The binder covers a face of the target formed by its β-strands, together with neighboring loops and parts of its helices. The target is a ribbon-helix-helix domain-containing protein from Alphaproteobacteria, and the binder is an antibody Fv. All structures and binding outcomes here are computed predictions, with nothing measured at the bench.

Target sequence: MTTPYHPPVKHSVRIDGHRTSISLEPVFWDLLRHAAARRGLAVNTLVASIDTERIGSETPPGLAGAIRIWLATHELAPRAQKGDGIASAALSKGGSDSP

Starting Fv: VH: EVQLVESGGGLVQPGGSLRLSCAASGFTFSKYEMNWVRQAPGKGLEWVGEIMDDLDFHTTHYAESVKGRFTISRDDSKNSLYLQMNSLKTEDTAVYYCAREPYGSNPSPNPEDAEQPWGQGTTVTVSS VL: DIVMTQTPLSLSVTPGQPASISCKSSQSLLYGDGDTYLNWVLQKPGQSPQRLIYEVSNRDSGVPDRFSGSGSGTDFTLKISRVEAEDVGVYYCMQLLTLPTFGQGTKLEIK

Here is the predicted structure of the unmutated complex.
Amino acid sequence: MTTPYHPPVKHSVRIDGHRTSISLEPVFWDLLRHAAARRGLAVNTLVASIDTERIGSETPPGLAGAIRIWLATHELAPRAQKGDGIASAALSKGGSDSP
Amino acid sequence: EVQLVESGGGLVQPGGSLRLSCAASGFTFSKYEMNWVRQAPGKGLEWVGEIMDDLDFHTTHYAESVKGRFTISRDDSKNSLYLQMNSLKTEDTAVYYCAREPYGSNPSPNPEDAEQPWGQGTTVTVSS
Amino acid sequence: DIVMTQTPLSLSVTPGQPASISCKSSQSLLYGDGDTYLNWVLQKPGQSPQRLIYEVSNRDSGVPDRFSGSGSGTDFTLKISRVEAEDVGVYYCMQLLTLPTFGQGTKLEIK
């Protein structure tokens, strides 16, 4: 019925030997837990994978933003074929990165 | 009210074993990472180890000084945290505290979620 | 392991006077998320430890505003602007960037 508006809630996770605190709205925490459970992964393992991906991106967002983007892409509304199509499509566009 | 109560301390000889318990109440225990911290007589605080919540499959991590000798476990159905201590040494003599990590994985606006409650401690003495 | 070094190890302060405690880490406590993982913990006489300040400068609920934390990277400071009798105890800095480690503690006494 109503949109579950709520301020971000902070949780600790351990990523590759480092503790970090992540602030996400409860709806995104619920989606992240669900996504990890469906994949048989600990939440911190899934977050570590997302963190690695975001660091390697062209314009890395912060970790919380990366998690929201990942969830929107992989859990809420798949807009492309499953698999590696998004990465392949980006590479096939080719173009030089000149200002 | 959040409460943590340690028990199981006592006198034990070097090489012996002891199991400590921490009984939790007043919060959703399964959604919080838990820690053990110790304090030798007249000394400072030393982190012993941690056990993650149910979403991280109760993964454990230990201080180097206890790795291989101590095992942390939990029983979420009993709201209980455990520390199994084997191959005890005199330098393990300390007061042992359990502590809840703040910001559990429960998406609640409860202000108690930001707190870091500690128990009152239980004393372990390792001497011959 | 990250080594945390506190100075001084002991303070004796006249009530109403300021106090300052230094904490140095063996490596930066700033993580790639932009946060710095440094806390201050107080253990009053005969009591369990309790967190006082988290993430360098944020006071926990119920902590008086005469307590302030500052610093960055590897150098951190806890200040008490006007020491009161209830402030006696041992103050620890603590890093949570990696597996947690504590400083040696600074004992605060009233003169």
């Amino acid at each position: 019925m109503t949109t579950p508006y709520h301020p971000p809630v902070k949780h600790s996770v351990r990523i590759d030997g480092h503790r970090t605190s992540i602030s996400l709205e409860p709806v995104f925490w619920d989606l992240l837990r669900h996504a990890a459970a469906r994949r048989g992964l600990a939440v911190n393992t899934l977050v570590a994978s997302i963190d690695t991906e975001r660091i390697g991106s062209e314009t890395p967002p912060g970790l919380a933003g990366a998690i929201r983007i990942w969830l929107a892409t992989h859990e809420l509304a798949p807009r492309a074929q499953k698999g590696d199509g998004i990465a392949s499509a980006a590479l096939s566009k080719g173009g030089s990165d000149s200002p | 009210e959040v409460q943590l109560v340690e028990s199981g301390g006592g006198l034990v000889q070097p090489g012996g074993s002891l199991r400590l318990s921490c009984a939790a109440s007043g919060f959703t225990f399964s959604k919080y990472e838990m820690n053990w911290v110790r304090q030798a007589p007249g000394k400072g605080l030393e982190w012993v180890g941690e056990i993650m919540d149910d979403l991280d499959f109760h993964t454990t991590h230990y201080a180097e000084s206890v790795k291989g000798r101590f095992t942390i476990s939990r029983d979420d159905s009993k709201n209980s945290l455990y520390l199994q201590m084997n191959s005890l040494k005199t330098e393990d003599t300390a007061v042992y505290y359990c502590a809840r990590e703040p910001y559990g994985s429960n998406p609640s606006p409860n202000p108690e979620d930001a707190e870091q409650p500690w128990g009152q401690g239980t004393t372990v003495t390792v001497s011959s | 392991d990250i080594v945390m070094t506190q100075t001084p190890l002991s303070l004796s302060v006249t009530p109403g006077q300021p106090a300052s405690i230094s904490c140095k880490s063996s490596q930066s406590l700033l993580y790639g998320d932009g946060d710095t993982y440094l806390n201050w913990v107080l253990q009053k006489p005969g009591q369990s430890p309790q967190r006082l300040i988290y993430e360098v400068s944020n006071r926990d609920s119920g902590v008086p505003d005469r307590f302030s934390g500052s610093g960055s990277g590897t150098d951190f400071t806890l200040k008490i602007s006007r020491v009161e009798a209830e402030d006696v105890g041992v103050y620890y800095c603590m890093q949570l960037l990696t597996l947690p480690t504590f400083g040696q503690g600074t004992k605060l006494e009233i003169k």

Binder residues carry H: for the heavy chain or L: for the light chain, and target residues have no prefix. Numbering runs sequentially along each chain and follows no antibody scheme. Each mutant is compared with the parent sequence, the best design so far. At first this is the starting Fv, which has no reliable placement on the target.

The likely effect of H:Tyr103→Gln in CDR-H3 together with L:Leu99→Lys in CDR-L3 is that binding gets weaker. The pair trades an aromatic ring and an aliphatic side chain for an amide and a positive charge. Neither design docks convincingly, so contacts cannot explain the result or separate the edits. The parent sequence stays.

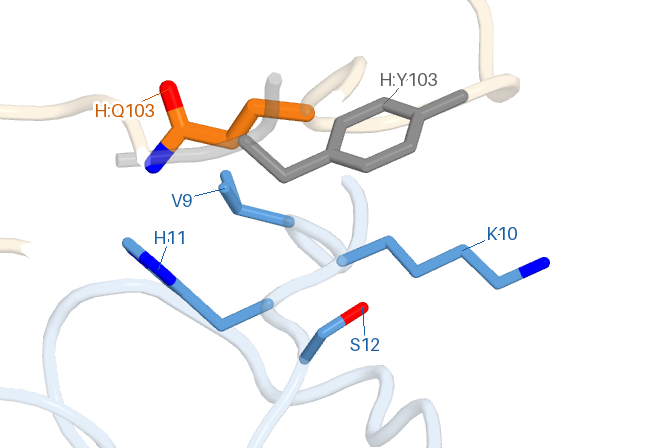
H:Tyr103→Gln near Val9, Lys10, His11 and Ser12, with the old side chain gray, the new one orange and target residues blue. Dashes in these pictures mark polar contacts in a single prediction; the discussion ignores those that don't recur across predictions.

Following H:Asp56→Asn in CDR-H2, the Fv is predicted to bind the target more strongly. A defined pose now appears, in which H:Asn56 hydrogen-bonds to the backbone of Val43 and Asn44 and rests against Asn44. The two side chains are nearly the same shape, which suggests that this site prefers a neutral amide, able to donate and accept hydrogen bonds, to a carboxylate. The mutant becomes the parent sequence.

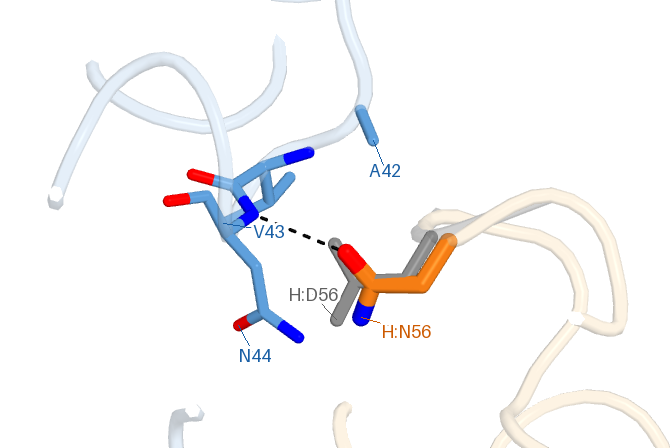
H:Asp56→Asn beside Ala42, Val43 and Asn44.

Modelled binding, given H:Ser105→Phe and H:Pro107→Thr in CDR-H3, rises. H:Ser105 only grazes His11 and Arg33, whereas the phenyl ring lies against His11, Trp29 and Val43, a largely aromatic and nonpolar patch. Neither H:Pro107 nor H:Thr107 keeps a lasting contact. The ring is the likelier contributor, though removing a proline could also alter the loop, and this mutant cannot tell the two apart. Both edits carry forward.

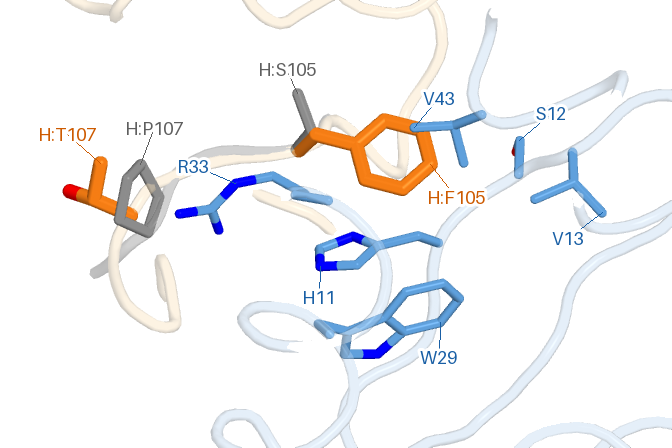
H:Ser105→Phe and H:Pro107→Thr, with His11, Trp29, Arg33 and Val43 among the target residues drawn.

Should the binder carry H:Phe105→Tyr and L:Thr98→Tyr, its predicted affinity will hold about steady. H:Tyr105 meets the same His11, Trp29 and Val43, so the patch seems to tolerate a hydroxyl. In CDR-L3, L:Thr98 skims Gly17, His18 and Arg19, and the larger tyrosine settles against Gly17 and His18 with no evident net gain. Neither edit is kept.

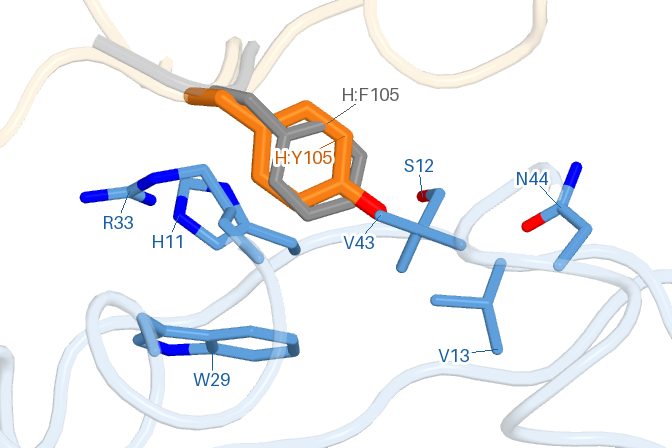
H:Phe105→Tyr among target residues including His11, Trp29 and Val43.

Mutant H:Asn56→Asp with H:Gly104→Lys — predicted effect: strongly unfavorable for binding. In the parent sequence, H:Asn56 hydrogen-bonds to the Asn44 side chain as well as the backbone of Val43 and Asn44, while the backbone of H:Gly104 in CDR-H3 bonds to His11. The mutant has no dependable pose. Either the restored carboxylate or a long, charged side chain in place of glycine could be responsible, and both edits are dropped.

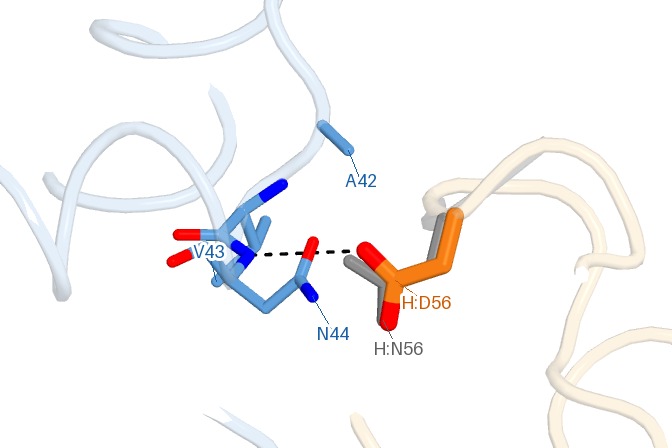
H:Asn56→Asp with Ala42, Val43 and Asn44.

The likely effect of H:Asn56→Leu is that binding gets much weaker. Leucine is close to asparagine in size, but its side chain cannot make the hydrogen bonds to Val43 and Asn44, and the Fv again lacks a clear placement. Merely removing the original negative charge therefore seems insufficient: the site appears to need the amide itself. H:Asn56 stays.

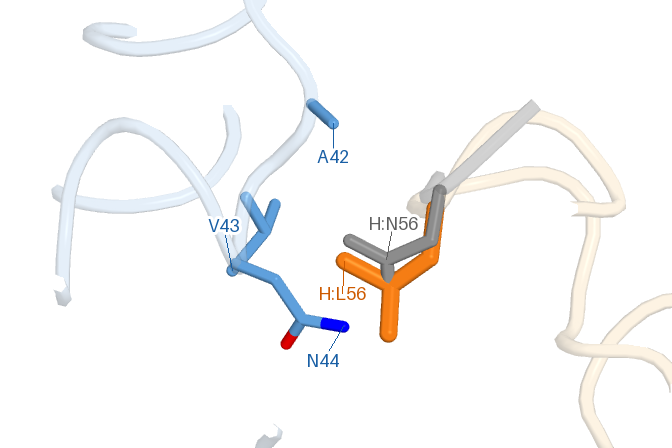
H:Asn56→Leu laid onto the parent's pose, beside Ala42, Val43 and Asn44.

Following H:Phe105→Ser, the Fv is expected to bind far more weakly. The contacts with His11, Trp29 and Val43 disappear, and the short serine finds no stable partner. Because H:Thr107 is still present, this reversal isolates the ring and supports it as the useful half of the earlier pair. The parent sequence keeps H:Phe105.

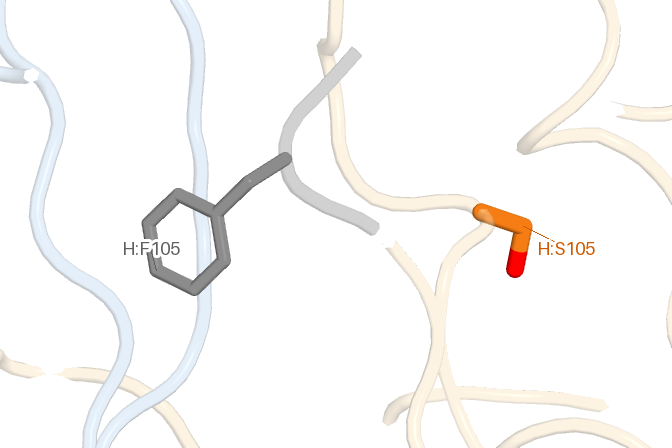
H:Phe105→Ser, with the parent binder laid onto the mutant's pose.

Computed binding, given L:Tyr37→Phe in CDR-L1, rises sharply. The tyrosine touches Thr20 and hydrogen-bonds to it and to the backbone of Ser21. Without the hydroxyl, the ring lies along Arg19, Thr20 and Ser21. Elsewhere, L:Asp35 gains a hydrogen bond to Ser21 and H:Glu50 loses a salt bridge with Arg19. An interface hydroxyl must give up water to form its bonds, so broader ring packing may be the better bargain here. This mutant becomes the parent sequence.

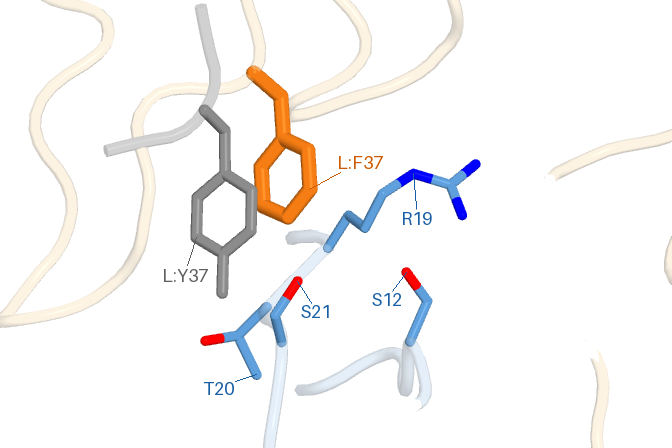
L:Tyr37→Phe with Ser12, Arg19, Thr20 and Ser21.

Should the binder carry H:Met52→Ile and L:Phe37→Leu, its modelled affinity will fall. In CDR-H2, isoleucine leans on Arg14 as methionine does. L:Leu37, however, reaches only Arg19, giving up Thr20 and Ser21. The bond from L:Asp35 to Ser21 goes, and the H:Glu50 bridge to Arg19 returns. Losing the flat ring is the more visible explanation, although the edits are not tested apart. Neither is kept.

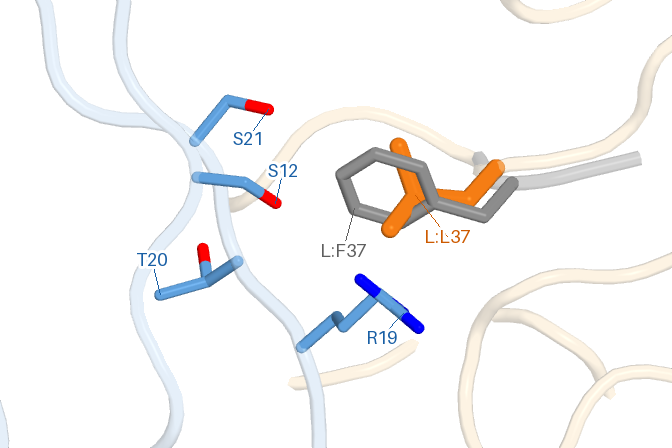
L:Phe37→Leu with Ser12, Arg19, Thr20 and Ser21.

Mutant H:Asn56→Asp, on its own — predicted effect: strongly unfavorable for binding. Aspartate still touches Asn44 and bonds to the backbone of Val43 and Asn44, but it loses the bond to the Asn44 side chain, perhaps because a carboxylate has no hydrogen to donate. Farther away, H:Glu33 and H:Met52 let go of Arg14, and H:Tyr103 no longer rests on His11. New links from H:Glu50 to Arg19 and from the L:Thr98 backbone to Arg14 apparently do not compensate. The edit is discarded.

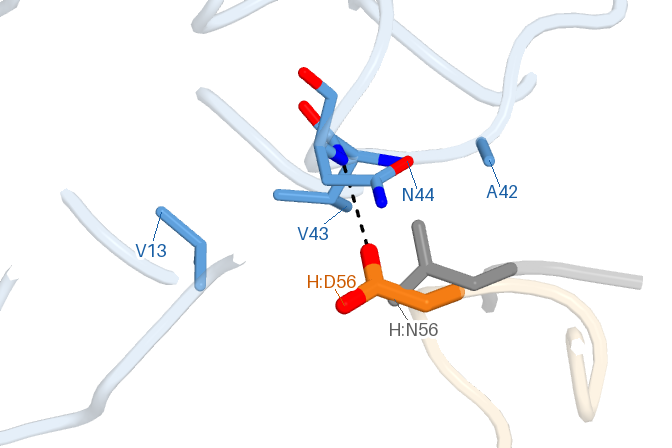
H:Asn56→Asp beside Val13, Ala42, Val43 and Asn44.

The likely effect of H:Phe57→Leu in CDR-H2 is that binding gets weaker. Phenylalanine spans Leu41 and Ala42 in a target loop, while leucine covers only Ala42. Also lost are the H:Glu33 salt bridge with Arg14 and the contacts of H:Phe105 with Val43 and H:Pro109 with Val9. The larger ring may help seat the heavy chain as a whole, and it stays.

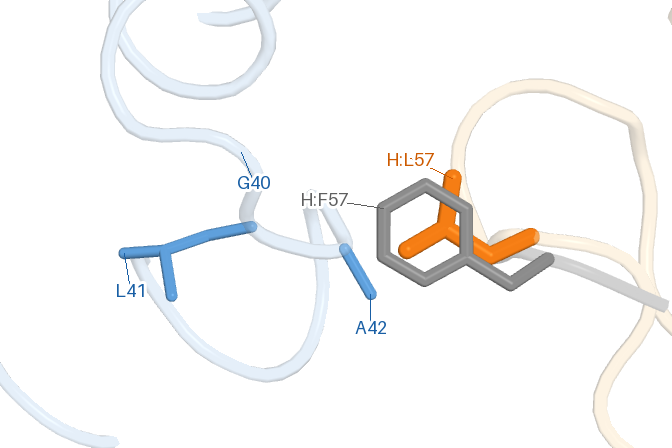
H:Phe57→Leu next to Gly40, Leu41 and Ala42.

Following H:Asn56→Asp and H:Gly104→Gln, the Fv is predicted to bind far more weakly. Aspartate sits against Ala42 and Asn44 and keeps the backbone bonds, again without the bond to the Asn44 side chain. H:Gln104 only brushes Lys10 and His11, lacking glycine's backbone bond to His11. H:Glu33 and H:Met52 lose Arg14, which bonds to the L:Thr98 backbone, and H:Tyr103 leaves Lys10. Aspartate alone is already very costly, so the glutamine's share is uncertain. The parent sequence stands.

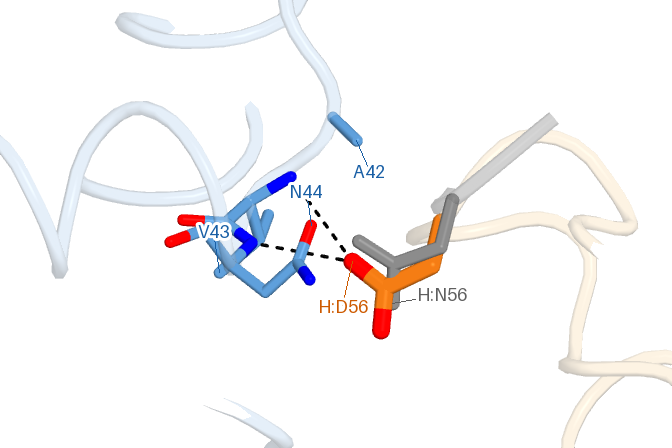
H:Asn56→Asp alongside Ala42, Val43 and Asn44.

Predicted binding, given L:Asp35→Thr in CDR-L1, drops steeply. Aspartate forms a salt bridge with Lys10 and a hydrogen bond with Ser21, whereas neutral threonine simply rests on Ser21. The Fv shifts on the target, breaking the contacts of H:Glu33 and H:Met52 with Arg14 and the backbone bond from H:Tyr103 to His11. The carboxylate seems to help fix the orientation of both chains. L:Asp35 is retained.

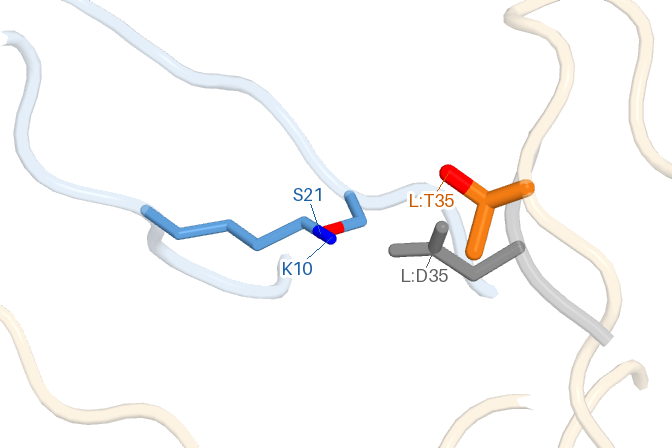
L:Asp35→Thr with Lys10 and Ser21.

Should the binder carry L:Tyr31→Phe in CDR-L1, its expected affinity will stay roughly where it is. Tyrosine lies against His18, and phenylalanine adds Ile15 and Thr20. The chemical change is the same as in L:Tyr37→Phe, yet here the wider contact brings no clear benefit, and the contacts do not show why. The edit is not carried forward.

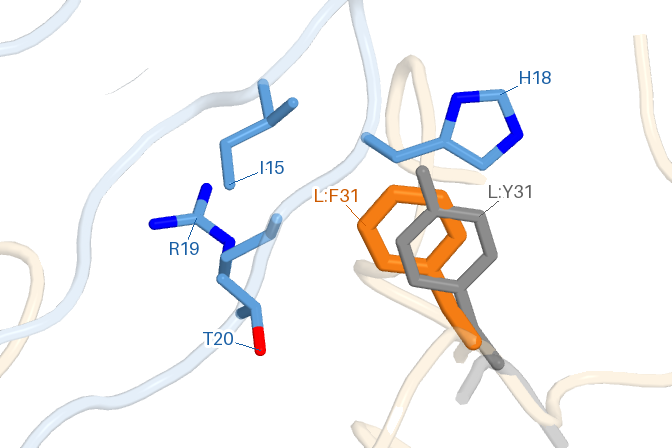
L:Tyr31→Phe among Ile15, His18, Arg19 and Thr20.

Mutant H:Glu50→Leu with L:Leu97→Asp — predicted effect: about neutral for binding. In CDR-H2, the salt bridge from H:Glu50 to Arg14 gives way to a glancing contact. In CDR-L3, L:Asp97 replaces packing against His18 with a hydrogen bond to it, and the main-chain bond with Arg19 survives. H:Phe105 gains Val13, while L:Asp35 loses its bond to Ser21. Both positions may be tolerant, or a gain may cancel a loss. Neither edit is adopted.

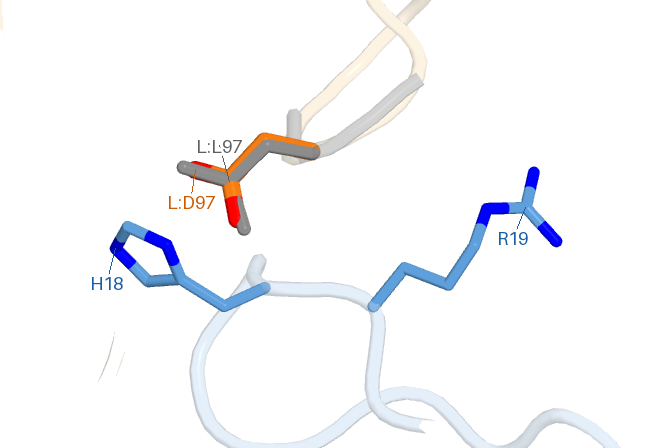
L:Leu97→Asp beside His18 and Arg19.

The likely effect of H:Tyr103→Arg is that binding gets weaker. Tyrosine lies across Lys10 and His11, with its backbone bonded to His11, and arginine makes only faint contact with either. H:Glu33 and H:Met52 lose Arg14, while H:Glu50 gains a bridge to Arg19 and L:Phe37 reaches Ser12. A flexible positive side chain beside Lys10 is plausibly a poor substitute for a ring. The edit is dropped.

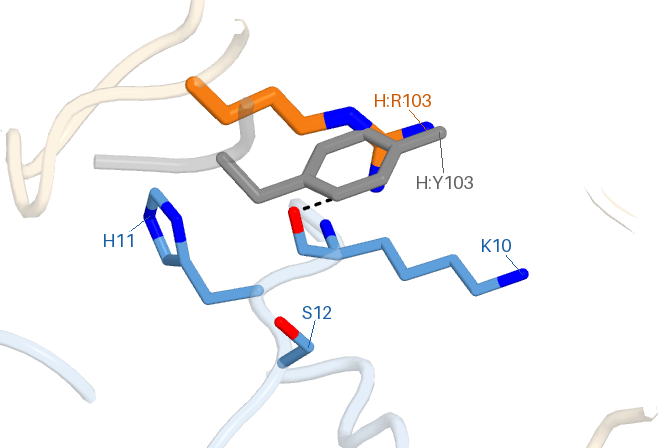
H:Tyr103→Arg with Lys10, His11 and Ser12.

The best design overall carries H:Asp56→Asn, H:Ser105→Phe, H:Pro107→Thr and L:Tyr37→Phe. It is predicted to bind far more strongly than the starting Fv, and its interface is modelled with confidence.

Final Fv: VH: EVQLVESGGGLVQPGGSLRLSCAASGFTFSKYEMNWVRQAPGKGLEWVGEIMDDLNFHTTHYAESVKGRFTISRDDSKNSLYLQMNSLKTEDTAVYYCAREPYGFNTSPNPEDAEQPWGQGTTVTVSS VL: DIVMTQTPLSLSVTPGQPASISCKSSQSLLYGDGDTFLNWVLQKPGQSPQRLIYEVSNRDSGVPDRFSGSGSGTDFTLKISRVEAEDVGVYYCMQLLTLPTFGQGTKLEIK

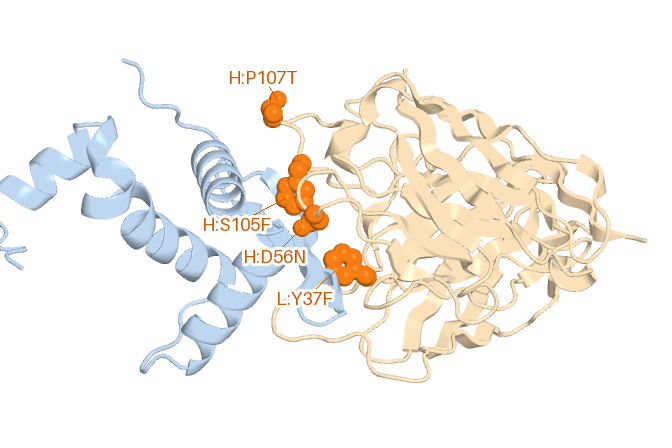
The whole final complex, with the target pale blue, the binder pale orange and the side chains that differ from the start as orange spheres.

The predictions favor a binder with a precisely placed amide and several aromatic rings. The amide is H:Asn56, which bonds to the backbone of Val43 and Asn44 and to the Asn44 side chain. H:Phe105 covers His11, Trp29 and Val43, where tyrosine also appears acceptable. L:Phe37 lies along Arg19, Thr20 and Ser21 and does best without a hydroxyl. H:Phe57 spans Leu41 and Ala42, and H:Tyr103 covers Lys10 and His11, next to the backbone bond from H:Gly104.

The favored design also meets the target's basic residues with acidic ones. L:Asp35 and L:Glu55 pair with Lys10, H:Glu33 and H:Glu50 with Arg14, and H:Glu33 and H:Glu101 with Arg19. Of these, only L:Asp35 is tested alone, and its replacement carries a large predicted cost. H:Glu50 looks more negotiable, as do L:Tyr31, L:Leu97 and L:Thr98, though most of that evidence comes from paired edits.

The predictions argue against replacing H:Asn56 with aspartate or leucine, shrinking H:Phe57 or H:Phe105, putting arginine in place of H:Tyr103, or removing the charge of L:Asp35. Several mutants with weaker predicted binding also lose the bridge from H:Glu33 to Arg14, so an edit is best judged by what it does across the whole interface.